Scientist: The starting design is an antibody Fv against a bacterial HIRAN domain-containing protein.

Target: MTSIAVAGSRFRNREYLEKELEKSKIYYLTREKDNLYDEKAIKIVGETGYVIGYVPRKENYILSNLLDGGKLLYCRVTEYNLYEDCIYANVYLSYKDVIETVENSLKMVLDKSRIKLIN

Starting design: VH: QVQLQESGPGLVKPSETLSLTCTVSGGSLMGYRWSWIRQPPGKGLEWIGYITFLGYTNYNPSLKSRVTISVDTAKNQFSLNLNSVTAADTAVYYCARTNETLVRDREWADLMNVWGQGTPVTVSS VL: DIVMTQSPLSLPVTPGEPASMSCRSSQSLVDSNGANRLDWYLQKPGQSPQLLIYLASKRFSGVSDRFSGSGSGTNFTLKISRVEAEDVGVYYCMQSYEYPVTFGPGTKVDIK

In silico complex, binder last:
Amino acid sequence: MTSIAVAGSRFRNREYLEKELEKSKIYYLTREKDNLYDEKAIKIVGETGYVIGYVPRKENYILSNLLDGGKLLYCRVTEYNLYEDCIYANVYLSYKDVIETVENSLKMVLDKSRIKLIN
Amino acid sequence: QVQLQESGPGLVKPSETLSLTCTVSGGSLMGYRWSWIRQPPGKGLEWIGYITFLGYTNYNPSLKSRVTISVDTAKNQFSLNLNSVTAADTAVYYCARTNETLVRDREWADLMNVWGQGTPVTVSS
Amino acid sequence: DIVMTQSPLSLPVTPGEPASMSCRSSQSLVDSNGANRLDWYLQKPGQSPQLLIYLASKRFSGVSDRFSGSGSGTNFTLKISRVEAEDVGVYYCMQSYEYPVTFGPGTKVDIK
Repeated sequence: MTSIAVAGSRFRNREYLEKELEKSKIYYLTREKDNLYDEKAIKIVGETGYVIGYVPRKENYILSNLLDGGKLLYCRVTEYNLYEDCIYANVYLSYKDVIETVENSLKMVLDKSRIKLIN
Repeated sequence: QVQLQESGPGLVKPSETLSLTCTVSGGSLMGYRWSWIRQPPGKGLEWIGYITFLGYTNYNPSLKSRVTISVDTAKNQFSLNLNSVTAADTAVYYCARTNETLVRDREWADLMNVWGQGTPVTVSS
Repeated sequence: DIVMTQSPLSLPVTPGEPASMSCRSSQSLVDSNGANRLDWYLQKPGQSPQLLIYLASKRFSGVSDRFSGSGSGTNFTLKISRVEAEDVGVYYCMQSYEYPVTFGPGTKVDIK
């Protein structure tokens, strides 16, 4: 578990950013290897596919190596203040079994017809 | 390089369901929006909707009552079902990837720069 | 929905000469950060669309500097400084300001 400050979020549309922050409980981290400015860039993507920002460059080296090594990383926003252009999140490393559990839980929330059958 | 390839029947009978699959190779589904777009013969382009890796969908309101987009993460595919088709649904169907990214001058862009080759679908008796 | 219009719908061109086409939106495409959310695509005969210009004026990677985009708000222009045979096709503008994203009807560029 690593705490980060989300980079680049101040350039987002504030209304859309706030809507995503209210809606998404989990954000997934994905490599953007073809990023023109940072070959180690990592996007932070909400449940609707809206990108809230990037992992800061100072954390990129370790986290990009984990992602490139096949690890799944996700984060949860711990606090934000859009007046101050601040979003903070905790990053979690997930193993395959934990990944499948998290994905299944998210799929059950998104597919309400399945929640009743699984208990 | 990421590549997208549409597949499915080229002929669909009126009132039936059009089903297409887009297979993604050379890259992950994570972190992008995956769209279906169509182009009737000799006409312009119409966005149908997108899906994300976790299954969130957004549909064009003009088609929403008839459209279902789904994702199969194990096969690295996403699919389109369009119900109750008519001749008006005859078109070339494309899949496309949107990369939402921070570009120069501190601006966010939605880059829809990766497209499949397109697959023609005719709705006819 | 945002309605996109383009003119001319047909643009016959002579190789080596400049070409210009316009795109108009039914409402402003300027987002809260001042960016114009307007993209240009080229669809060559028998091909899928390819991105040329994003955010009204920025060339996508690998696109020739013969292409330039300009404009703001509701009025946008794509220019080709010197037309080549490979530029033949239909040019579409698309707004990415809101969903559903919408395309203009296209400007067909063809050799005279």

How does it sit?

Colleague: Numbering sequentially along each chain, heavy-chain CDR-H3 lies across target Phe11, Arg12, Val51 and Tyr54. CDR-H1 and CDR-H2 cover target Tyr28 and the loop around Thr48, while light-chain CDR-L1 reaches target Phe11 and Asn13. All structures and binding effects here are computed, not measured.

Scientist: Does heavy-chain R106Q/light-chain N33Y damage binding?

Colleague: It doesn't; predicted binding is stable. In CDR-H3, Gln106 still rests on target Phe11, without arginine's positive charge near target Arg10. In CDR-L1, Tyr33 trades asparagine's hydrogen bond to the Phe11 backbone for packing against that residue. Gains and losses may cancel, and the starting design remains the template, our best so far.

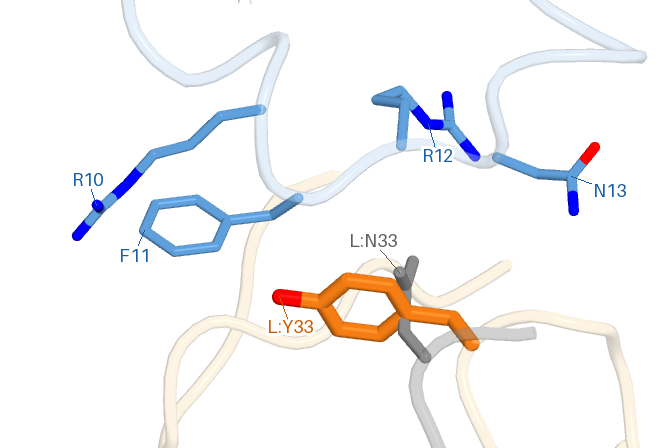
Light-chain N33Y near target Phe11 and Asn13, with the old side chain gray, the new one orange and target residues blue. Dashes in these pictures mark polar contacts in a single prediction; a bond that most other predictions lack is treated as absent in the text.

Scientist: Is heavy-chain G31K/L102F better, worse or a tie?

Colleague: Far worse, as predicted, with no reliable pose. In the template, the backbone of CDR-H1 Gly31 hydrogen-bonds to target Lys43, and CDR-H3 Leu102 lies against target Phe11 and Tyr54. A lysine might crowd the site and repel Lys43, but this pair cannot separate the replacements.

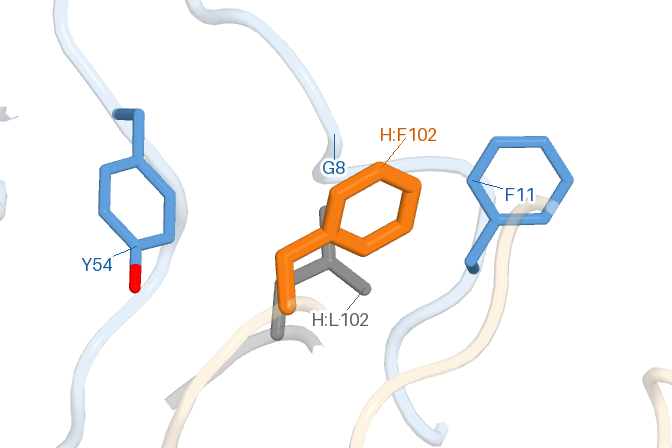
Heavy-chain L102F beside target Gly8, Phe11 and Tyr54.

Scientist: Does heavy-chain T101D/L102F retain less affinity than the template?

Colleague: No, it is predicted to hold more, and becomes the template. Asp101 gives up threonine's hydrogen bonds to target Glu32 and Tyr54 and puts a like charge near Glu32. Phe102 keeps the Phe11 packing but loses leucine's Tyr54 contacts. Those changes hardly explain a gain, though new light-chain contacts with target Asn13 may help. Since Phe102 is tolerated here, Lys31 looks the likelier problem before.

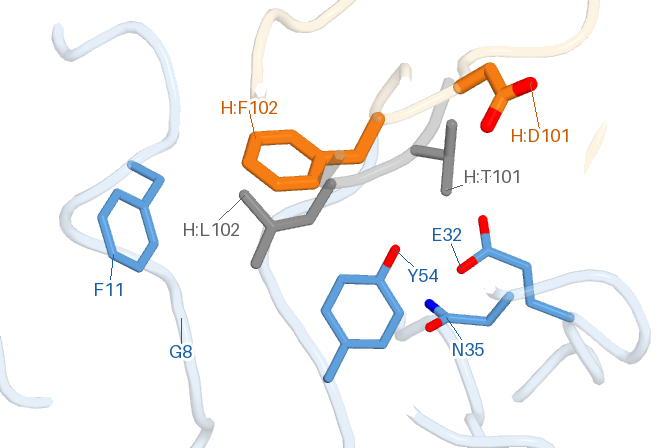
Heavy-chain T101D/L102F near target Phe11, Glu32 and Tyr54.

Scientist: What is the impact of heavy-chain G31N/light-chain N33G?

Colleague: Predicted binding strength falls sharply, and the pose becomes uncertain. Gly31 only grazes target Tyr28, Thr30 and Val45, perhaps leaving little room for a side chain. Light-chain Asn33 bonds to the target Phe11 backbone and leans on Asn13, and glycine has no side chain for that. Either replacement could be responsible.

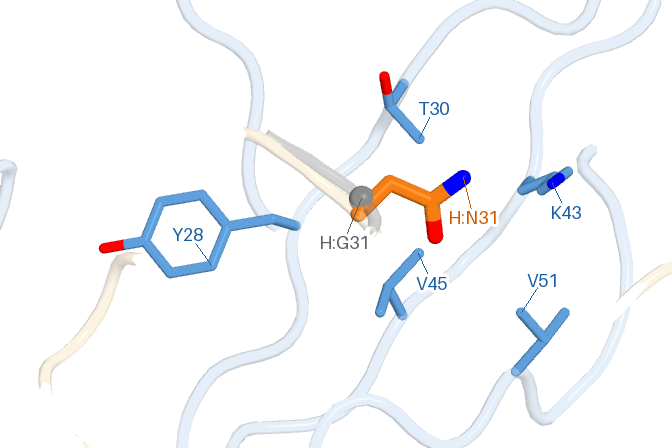
Heavy-chain G31N among target Tyr28, Thr30, Lys43 and Val45.

Scientist: Does heavy-chain R106Q/light-chain R37L hurt binding?

Colleague: It does; modelled binding suffers. Heavy-chain residue 106 merely brushes target Tyr37 either way. In CDR-L1, Arg37 hydrogen-bonds to Tyr16 on a target helix, whereas nonpolar leucine hardly reaches it. That lost bond is the plausible cost, although the replacement isn't isolated.

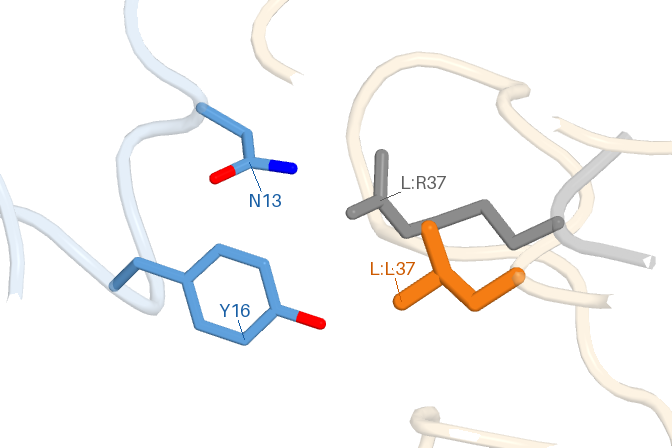
Light-chain R37L near target Asn13 and Tyr16.

Scientist: How would you tag heavy-chain F53M/Y56I?

Colleague: Much worse in the prediction, with no dependable placement. Both sit in CDR-H2, where Phe53 lies against target Tyr28 and Tyr56 against target Glu47 and Thr48. Flexible methionine and branched isoleucine may be poor substitutes for those flat rings.

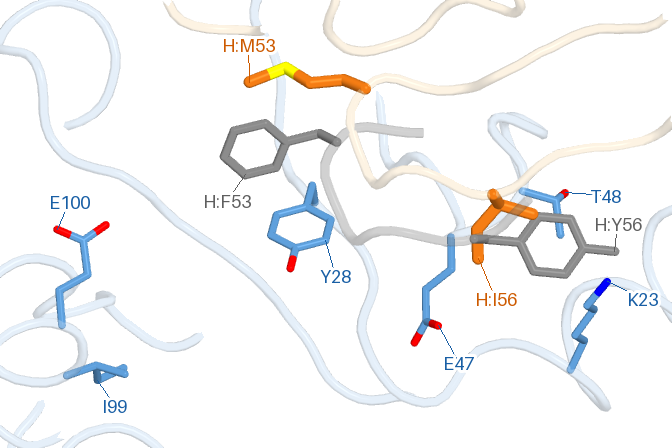
Heavy-chain F53M/Y56I near target Lys23, Tyr28, Glu47 and Thr48.

Scientist: Does heavy-chain R33M/G55W keep less affinity?

Colleague: Yes, far less is predicted, and no convincing pose emerges. CDR-H1 Arg33 hydrogen-bonds to the target Gly49 backbone and packs along Gly49 and Tyr50; methionine cannot donate that bond. Gly55 makes no lasting target contact, but a bulky tryptophan could distort CDR-H2.

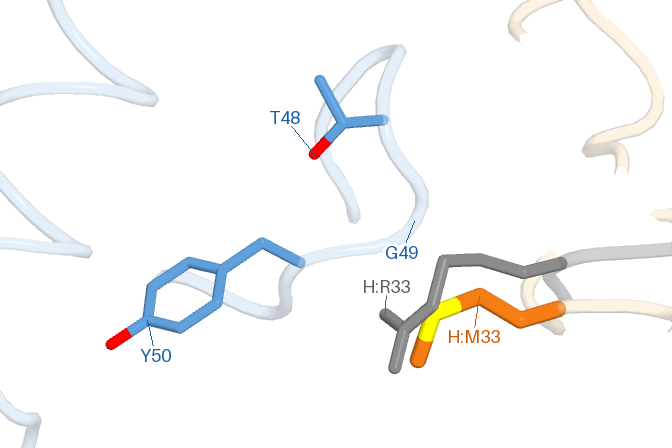
Heavy-chain R33M beside target Thr48, Gly49 and Tyr50.

Scientist: What does light-chain R37Y/Y97R do to binding strength?

Colleague: Predicted strength is essentially unaffected, so the template stays. Tyr37 packs against target Tyr16 where arginine made a hydrogen bond. In CDR-L3, Tyr97 bonded to Tyr16 through its backbone; Arg97 also bonds to it and adds a salt bridge with target Glu15. Light-chain Asn33, however, loses its bond to target Phe11, which may offset the additions.

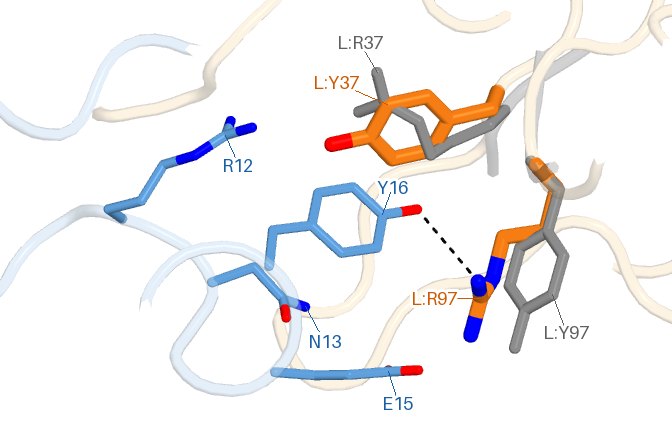
Light-chain R37Y/Y97R near target Glu15 and Tyr16.

Scientist: Is heavy-chain Y56N/light-chain Y97M damaging?

Colleague: It is; predicted binding suffers badly, without a trustworthy pose. Asparagine offers much less surface than tyrosine to target Glu47 and Thr48. Light-chain Tyr97 bonds to target Tyr16 through its backbone, which methionine could in principle preserve, so I suspect position 56 more.

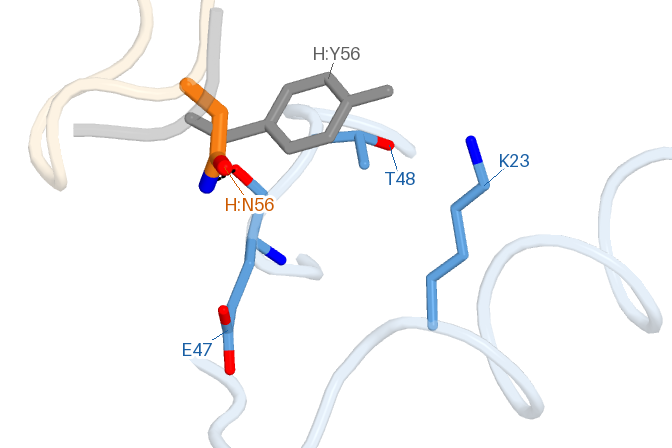
Heavy-chain Y56N near target Lys23, Glu47 and Thr48.

Scientist: Better, worse or tie for heavy-chain Y32F/Y56L?

Colleague: Worse, by prediction. CDR-H1 Tyr32 has no persistent target contact, and phenylalanine only skims target Tyr28. Leu56 still packs against target Glu47 and Thr48, so the contacts don't explain the decline, though leucine may cover that loop less fully than a ring.

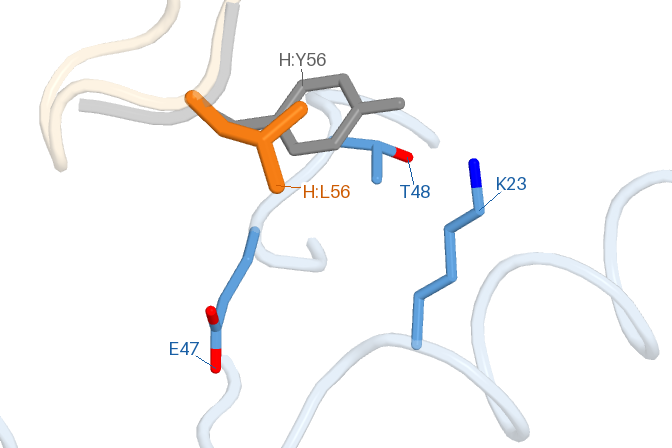
Heavy-chain Y56L beside target Lys23, Glu47 and Thr48.

Scientist: Does heavy-chain G31F/G55R retain less affinity?

Colleague: Yes, its expected affinity is far lower. Phe31 presses on target Tyr28 and Thr30, which glycine only grazed, while Arg55, like the glycine it replaces, finds no stable partner. Heavy-chain Leu54 loses its packing on target Ile26. The added bulk may displace the neighbouring loops, so extra contact need not mean a better fit.

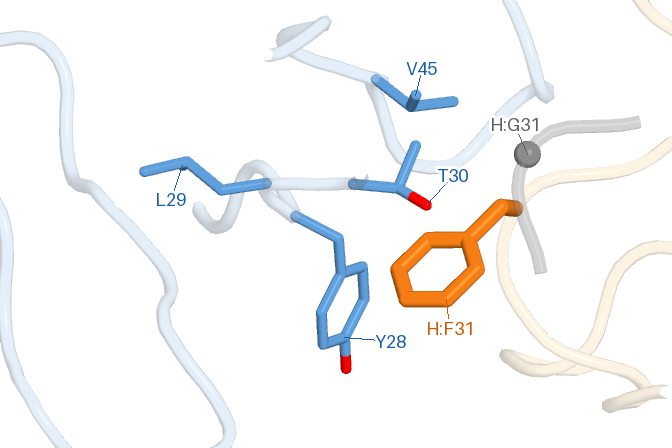
Heavy-chain G31F near target Tyr28, Thr30 and Val45.

Scientist: What is the effect of heavy-chain Y56K?

Colleague: Modelled binding strength decreases steeply, leaving no credible pose. As a lone replacement, it shows directly that position 56 matters. Lysine might seem a natural partner for target Glu47, but its flexible chain apparently cannot replace the ring's packing on Glu47 and Thr48.

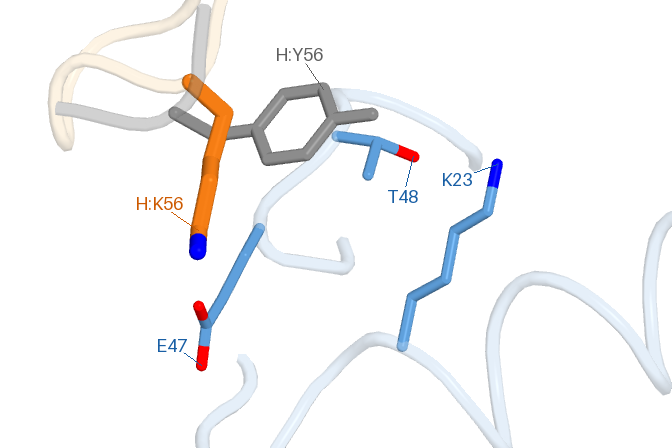
Heavy-chain Y56K near target Lys23, Glu47 and Thr48.

Scientist: Does heavy-chain W108F weaken binding?

Colleague: It doesn't; predicted binding improves, and this variant becomes the template. In CDR-H3, Trp108 packs against target Arg12, Val51 and Tyr54 and hydrogen-bonds to the Phe11 backbone. Phenylalanine loses that bond but keeps the packing and extends it to Phe11. The smaller ring seems to fit better, and heavy-chain Tyr32 now settles against target Thr30. This gain belongs to a single replacement.

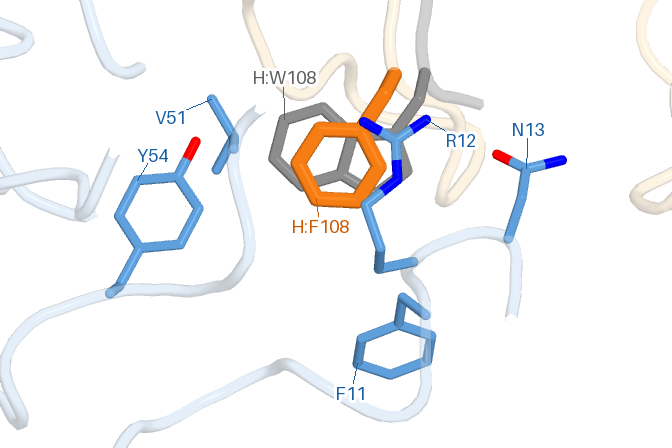
Heavy-chain W108F among target Phe11, Arg12, Val51 and Tyr54.

Scientist: Which tag fits heavy-chain G31L/F102L?

Colleague: Far worse, according to the prediction, with the pose unresolved. Phe102 now lies against target Phe11 and Tyr54, but leucine did so in the starting design too. That points toward Leu31 crowding target Tyr28, Thr30 and Val45, as other side chains there may have done.

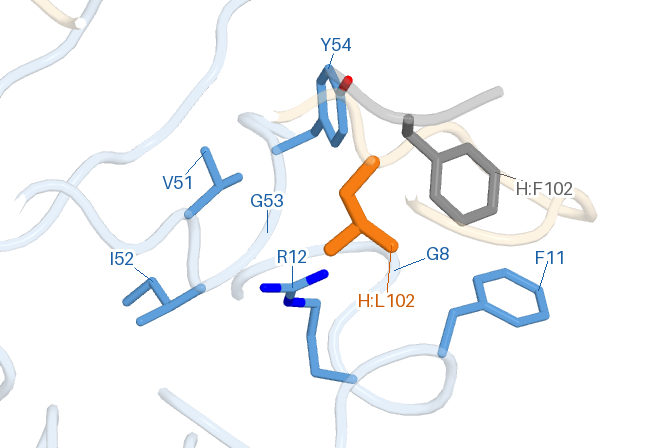
Heavy-chain F102L near target Phe11, Val51 and Tyr54.

Scientist: Does heavy-chain E100Q/D101T hold less affinity?

Colleague: No, it holds more in the model, and is the new template. Gln100 exchanges glutamate's salt bridge with target Arg12 for a hydrogen bond, keeping the bonds to target Lys43 and Val51. Restoring Thr101 removes a negative charge near target Glu32 and Asp34 and recovers hydrogen bonds to Glu32 and Tyr54. Heavy-chain Phe102 also gains a backbone bond to Tyr54. Relief of repulsion is plausible, but neither replacement can take sole credit.

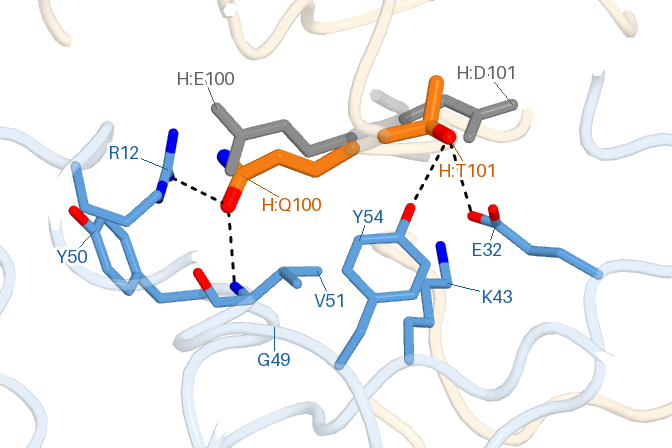
Heavy-chain E100Q/D101T near target Arg12, Glu32, Lys43, Val51 and Tyr54.

Scientist: How does heavy-chain Y56R/F102D affect binding strength?

Colleague: Predicted strength decreases. Tyr56 packs against target Lys23 and Thr48; arginine keeps the Thr48 contact, bonds to the Lys23 backbone and forms a salt bridge with Glu47. Asp102 holds on to target Tyr54, but both it and heavy-chain Phe108 lose contact with target Phe11. The new polar bonds apparently cannot make up for the lost aromatic packing.

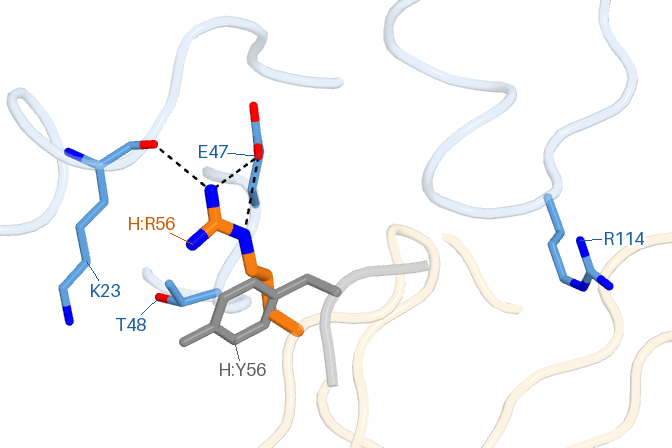
Heavy-chain Y56R near target Lys23, Glu47 and Thr48.

Scientist: Which design comes out best overall?

Colleague: The one carrying heavy-chain E100Q/L102F/W108F, with Thr101 restored and the light chain unchanged. It is predicted to bind far better than the starting design, with a confidently modelled interface.

Final design: VH: QVQLQESGPGLVKPSETLSLTCTVSGGSLMGYRWSWIRQPPGKGLEWIGYITFLGYTNYNPSLKSRVTISVDTAKNQFSLNLNSVTAADTAVYYCARTNQTFVRDREFADLMNVWGQGTPVTVSS VL: DIVMTQSPLSLPVTPGEPASMSCRSSQSLVDSNGANRLDWYLQKPGQSPQLLIYLASKRFSGVSDRFSGSGSGTNFTLKISRVEAEDVGVYYCMQSYEYPVTFGPGTKVDIK

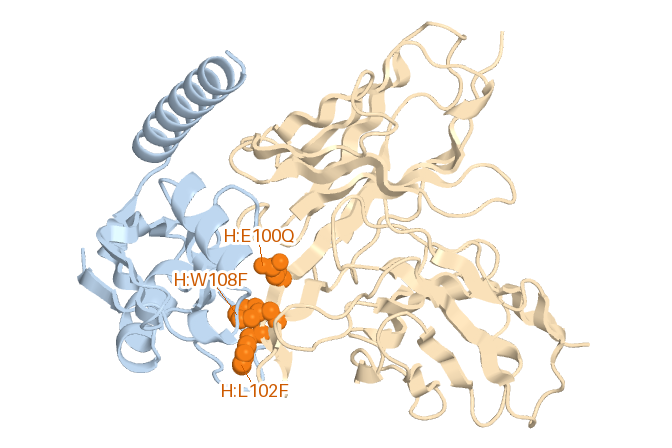
The whole final complex, with the target pale blue, the binder pale orange and side chains that differ from the start as orange spheres.

Scientist: So what does this target want from a binder?

Colleague: The predictions favor phenylalanines at heavy-chain 102 and 108 against target Phe11 and Tyr54, with the evidence clearest for 108. Beside them, they favor the neutral hydrogen-bonding pair Gln100 and Thr101, facing target Arg12 and Glu32.

Along the target's Thr48 loop, they favor keeping the ring of heavy-chain Tyr56 and the hydrogen-bonding Arg33, with Phe53 against target Tyr28. Heavy-chain 31 and 55 are best left as glycine, although both changed only alongside other replacements. The light chain makes polar contacts around target Phe11 and Asn13, and none of its replacements comes with a predicted gain.

They disfavor bulk at heavy-chain 31, any of the tested non-aromatic side chains at 56, and probably charge at 102. A new salt bridge is no guarantee: here, close fit and aromatic packing appear to count for more.